# Reading a minibinder's interface with a release factor domain protein

The binder covered a mostly helical surface and an adjoining loop on a peptide chain release factor domain-containing protein from Chlamydiota.

Target: MGALPEKRREPQMEEFLNHFEELQNDMLNIEQILNEREKSGSSFDTIAKELESLKEDAEDRLLDMQQLFNQNPTLFPKHTEKLLFQCNSLLQNLHPDYLSQKRWSFQARLLSDFRKNLS

Starting 78-residue minibinder: SETEEEREERLIRMHQEISDLAFAVVMKHGSKSKAGIEGREILRDFVREVPSADAEGADELHSKAKAALQELLKRRNQ

Co-folded model of the target and the binder:
């Protein structure tokens, strides 16, 4: 059976994956809020604090992931550094000028693709 | 001269570049290092100030932030 690697990760990798899952949850919540605002026609001002809070949490998660990677890079797949830059780029595309939020989208497969590379 | 759409595209490119440089400082020095913290502060200040700047002001802010982040990237880890 091919499911064992997820249950037997090093504690450092397990902590990394927990942060990554929470970052993905933050990103999905951001996407949902932006979609609901578009449908309802409410102003960006009504959602601005919630978006900022989610973005700050996601950024904190990303920084924790970077710290874990930096402590022992050889435990992580080759593409982990590129993934960290990709996550950063996605978060920073939430531009403080709300016009940029209209084009923001999340690639939900980042975590699942990363898990596949752990095997 | 510059359309509003052209201005927005240019500001997005500036933001992406400054963000990538700040994250590169974090990757090199660590998120809790003095340099990593300084780099994130430079990004935060840039993001706060640039949307209200005119074209010349935005160029000055971008040039200043880029130079500061590049200095942090050249700094040795010891």

All structures and binding effects here were computed, not measured. Each mutant was built on the running best and compared with it. Residues belong to the binder unless marked as the target's.

## 1. H15F and V26L

In the first helix, H15 hydrogen-bonded to the backbone of target Q92 and lay against target H95, while V26 met target Q66. The mutant's predicted grip was far looser than before. No reliable binding arrangement emerged. Phenylalanine cannot make histidine's hydrogen bond, though either swap could have been responsible.

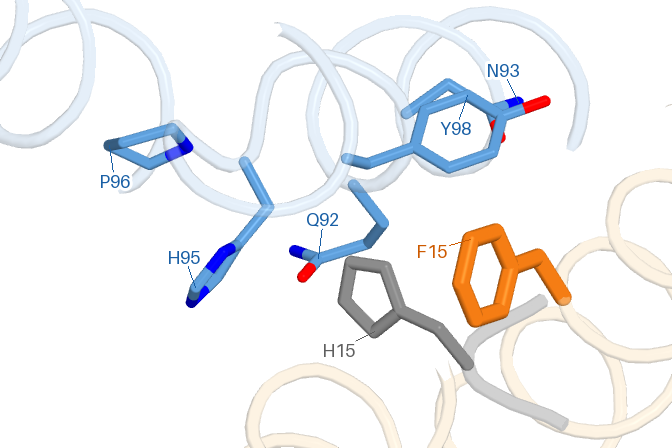
H15F near target Q92 and H95, with the old side chain gray, the new one orange and target residues blue. Throughout, dashed lines are the polar contacts of just the one model drawn; a bond that most other predictions lack is treated as absent in the text.

## 2. L11R and F23V

L11 had no steady partner, whereas F23 nestled among target L62, L84, F85 and N88. With these swaps, the modelled hold loosened sharply. The binder's placement became uncertain, plausibly because valine was too small to fill that largely hydrophobic patch.

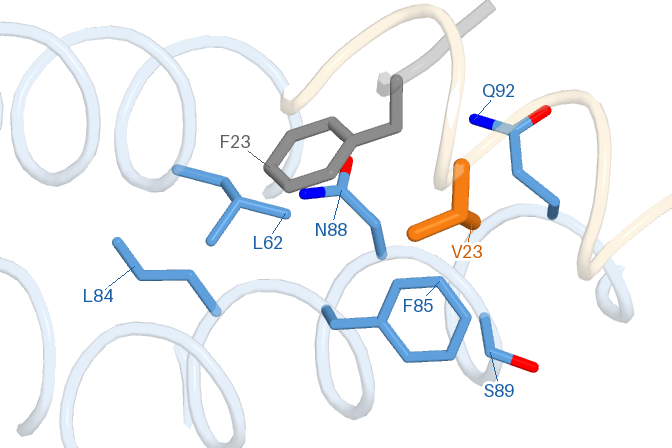
F23V among target L62, L84, F85 and N88.

## 3. E8D and F23R

E8 grazed target D97, and F23 occupied the hydrophobic patch. Predicted binding came out far weaker than for the running best. Again there was no trustworthy placement. Burying arginine's charge among nonpolar side chains would be costly, although E8D may have contributed.

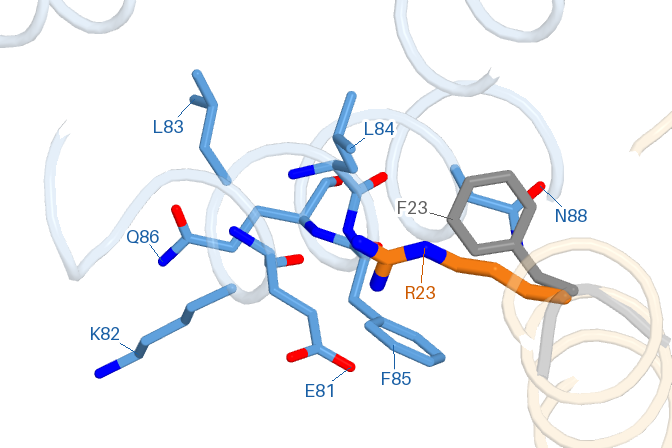
F23R laid onto the earlier design's pose, near target L84, F85 and N88.

## 4. S19N and L43F

S19 hydrogen-bonded to target N88 and rested against target Q92, which L43 brushed from the second helix. The predicted grip was looser. N19 kept serine's contacts and F43 leaned on target Q92, but H15 lost its packing there. The larger side chains may have crowded that spot.

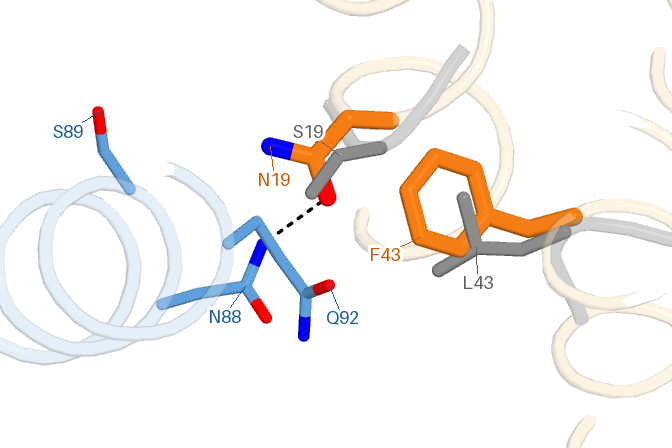
S19N and L43F near target N88 and Q92.

## 5. S19H and M27L

S19 bonded to target N88, while M27 reached among target Q66, F69, E81, L84 and F85. The computed hold loosened greatly, leaving no dependable arrangement. Histidine may have been too bulky, or branched leucine unable to match methinine's flexible reach.

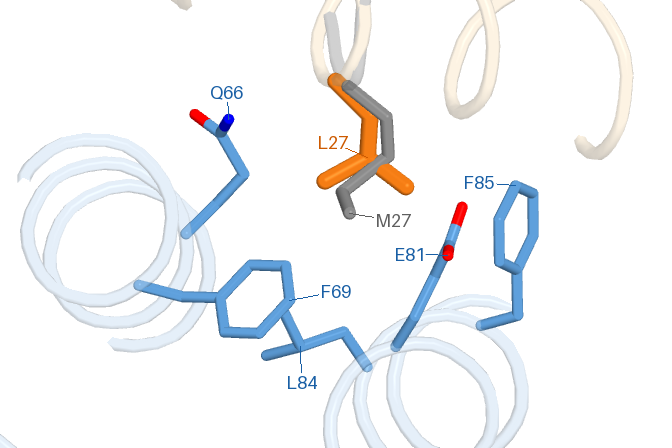
M27L laid onto the earlier design's pose, among target Q66, F69, L84 and F85.

## 6. K32R and R44K

K32, in the loop between the first two helices, skimmed target Q67; R44 had no steady contact. Predicted binding came out stronger, and both swaps were carried forward. R32 formed a salt bridge with target D64 and lay along target Q67, probably helped by arginine's broad charged tip. K44 stayed unengaged. Farther away, E8 gained bonds to target S100 and R103, so the credit was not clearly R32's alone.

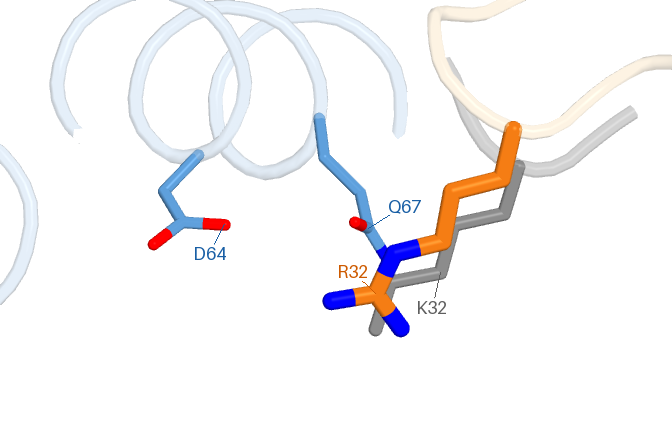
K32R beside target D64 and Q67.

## 7. A24T, V26I and V47A

A24 rested on target F85, V26 on target Q66, and V47 on target H95 and Y98. The predicted grip was tighter, making this mutant the running best. I26 kept the backbone bond to target Q66 and also reached target L63. That added hydrophobic contact may have outweighed the fainter contacts of T24 and A47, and the bonds lost between E8 and target R103 and between H15 and target H95.

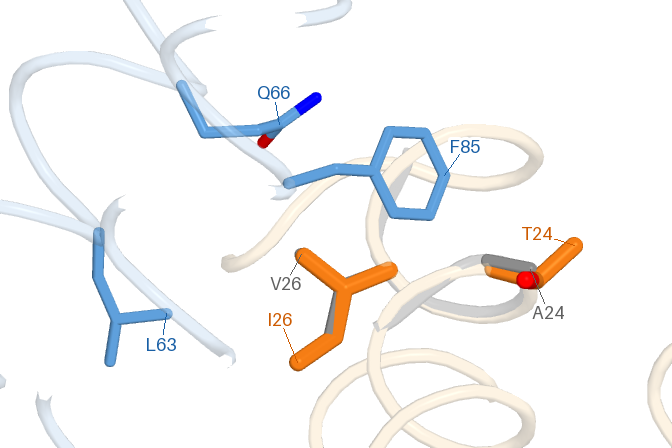
V26I and A24T near target L63, Q66 and F85.

## 8. E8T and R32A

E8 now skimmed target Y98, L99 and S100, while R32 paired with target D64. The modelled hold loosened. T8 settled against target Y98, but A32 only grazed target Q67, and S19 lost its bond to target N88. Losing the salt bridge was a likely contributor.

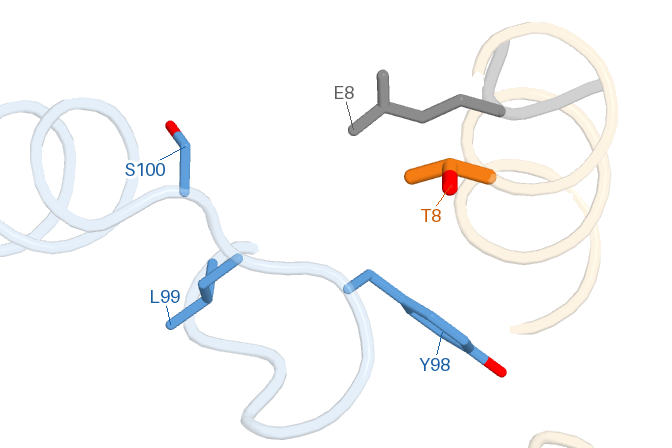
E8T near target Y98, L99 and S100.

## 9. S31F and L43N

In the binder's loop, S31 hydrogen-bonded to target L63 and Q66; L43 lay against target Q92. Predicted binding came out far weaker. N43 bonded to target Q92, but F31 lost serine's hydrogen bonds, and the R32 salt bridge and S19 bond disappeared. The bulky ring probably displaced the loop.

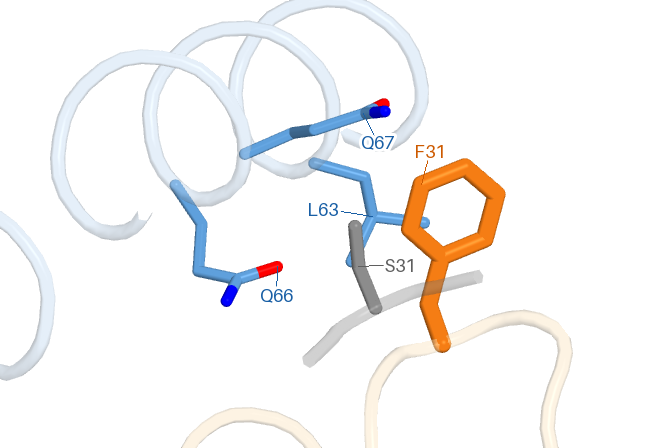
S31F beside target L63, Q66 and Q67.

## 10. L11A, Q16V and T24S

L11 lacked a steady partner, Q16 hydrogen-bonded to target N93, and T24 brushed target F85. The predicted grip was looser. A11 met target Y98 and S24 met target F85, but V16 only grazed target S89 and N93. Valine's inability to replace glutamine's hydrogen bond may explain the decline.

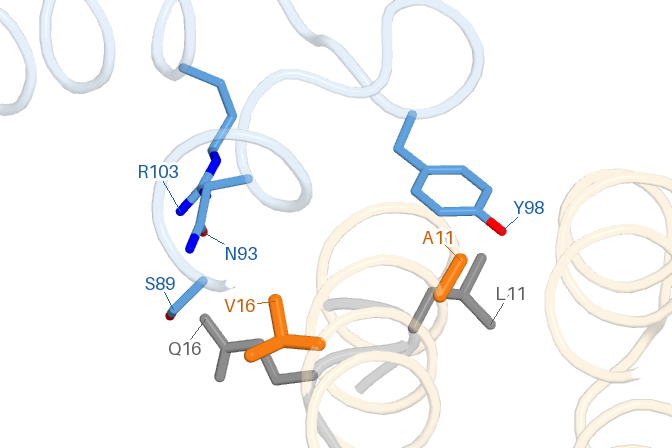
Q16V and L11A near target S89, N93 and Y98.

## 11. H15I and S31N

H15 touched target Q92 and bonded to target Y98; S31 bonded to target L63 and Q66. The computed hold loosened sharply. I15 and N31 kept only packing, against target Y98 and L63 respectively, and the R32 salt bridge vanished again. Even asparagine may have been too large for the loop, though histidine's loss could also have mattered.

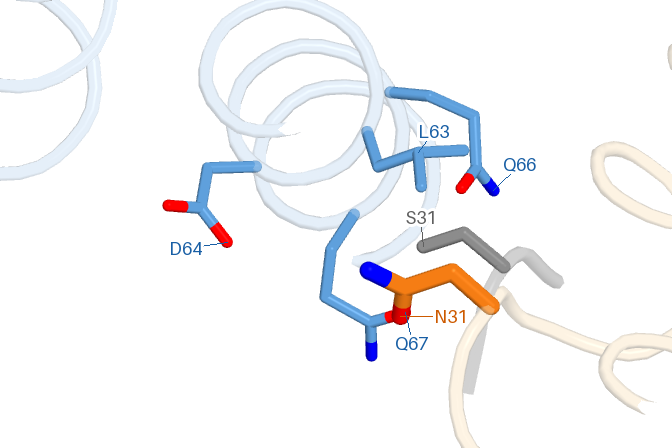
S31N near target L63, D64 and Q66.

## 12. S31A and L43F

S31 sat against target L63 and Q66, and L43 against target Q92. Predicted binding came out about equal to the running best, which stayed in place. A31 bonded through its backbone to target Q66 and Q67, and F43 kept leucine's contact. This suggested that smallness mattered more than a hydroxyl at position 31, and that S19N was the likelier liability in mutant 4.

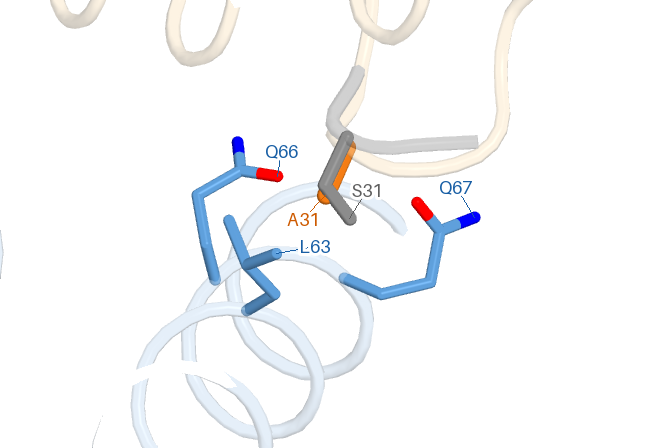
S31A beside target L63, Q66 and Q67.

## 13. I26P and P51S

I26 contacted target L63 and Q66, and P51 rested on target Y98. The predicted grip was far looser, with no credible placement. Proline lacks the backbone hydrogen a helix needs and probably distorted the first helix, although P51S was not tested separately.

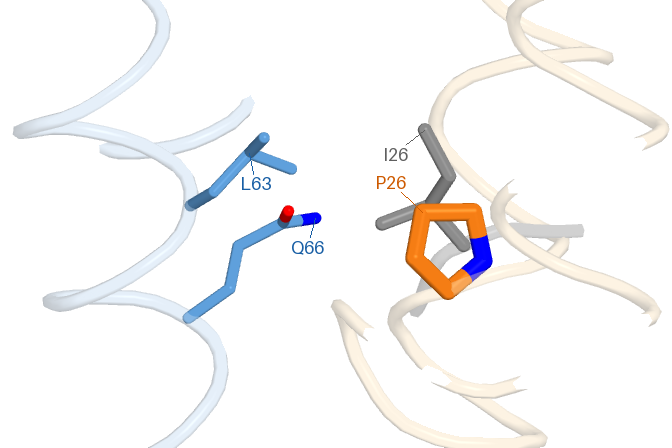
I26P near target L63 and Q66.

## 14. E4P and N77R

Neither E4 nor N77, near opposite ends of the binder, had a steady target contact. The modelled hold tightened, and both swaps were carried forward. The new residues stayed unengaged too, so their own contacts did not explain the gain. Elsewhere, E8 bonded to the backbone of target S100 and H15 returned to target H95, perhaps reflecting a subtle repositioning.

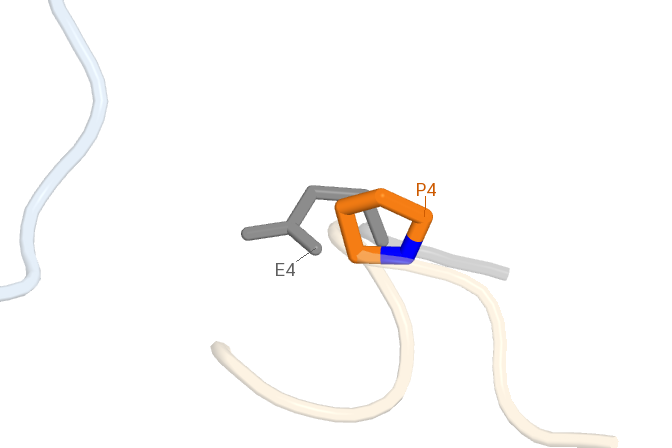
E4P, with no target residue close enough to be drawn.

## 15. E8M and L43I

E8 hydrogen-bonded to target S100, while L43 grazed target Q92. Predicted binding came out far weaker. I43 behaved much like leucine, but M8 lay against target D97 and Y98, and I12 left target R103. The new packing apparently could not replace glutamate's polar attachment.

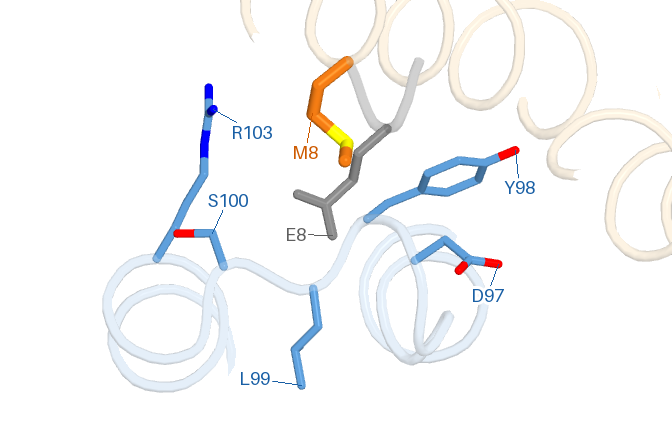
M8, from the E8M swap, near target D97, Y98 and S100.

## 16. I12W, S19H and R40Y

I12 leaned on target R103, S19 bonded to target N88, and R40 formed a salt bridge with target D60. The predicted grip was far looser, and the placement unreliable. S19H recurred from mutant 5, suggesting crowding, but tryptophan's bulk or the loss of R40's charge could also have been responsible.

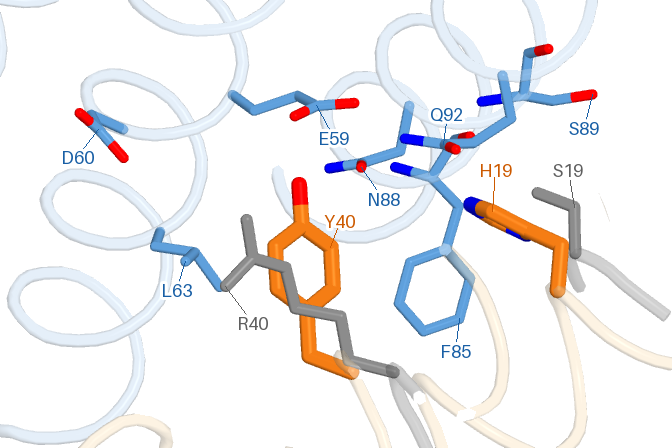
S19H and R40Y near target D60, L63, N88 and Q92.

## 17. E8L and S31A

E8 bonded to target S100, and S31 to target L63, Q66 and Q67. The computed hold loosened. A31 retained backbone bonds, while L8 shifted to target Y98 and Q101, and I12 again left target R103. Since S31A had been tolerated in mutant 12, E8L was the likelier cause.

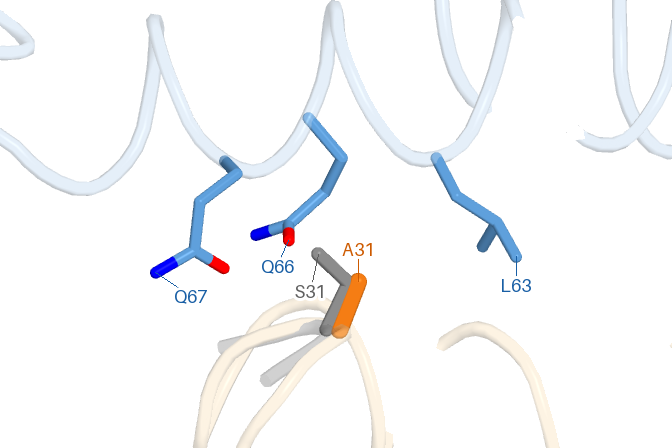
S31A next to target L63, Q66 and Q67.

## What this target wants from a binder

The overall best was mutant 14, carrying E4P, A24T, V26I, K32R, R44K, V47A and N77R. It was predicted to bind far more strongly than the starting design.

Final sequence: SETPEEREERLIRMHQEISDLAFTVIMKHGSRSKAGIEGREILKDFAREVPSADAEGADELHSKAKAALQELLKRRRQ

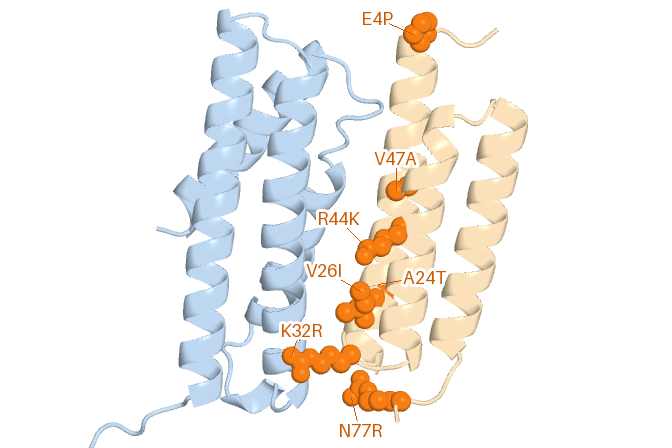
The final complex, with the target pale blue, the binder pale orange and side chains that differ from the start as orange spheres.

Because swaps came in groups, the lessons for individual positions remain inferences. The predictions favor a hydrophobic center, with aromatic F23 and flexible M27 against the patch around target L84 and F85, and I26 reaching target L63. Along the same helix, they favor polar partners: E8 for target S100, H15 for target Q92 and H95, Q16 for target N93, and compact S19 for target N88. Around the binder's loop, they favor serine or alanine at position 31, with R32 and R40 facing the acidic target residues D64 and D60.

The predictions argue against shrinking or charging position 23, enlarging positions 19 or 31, placing proline at 26, and trading those polar and charged side chains for hydrophobic ones.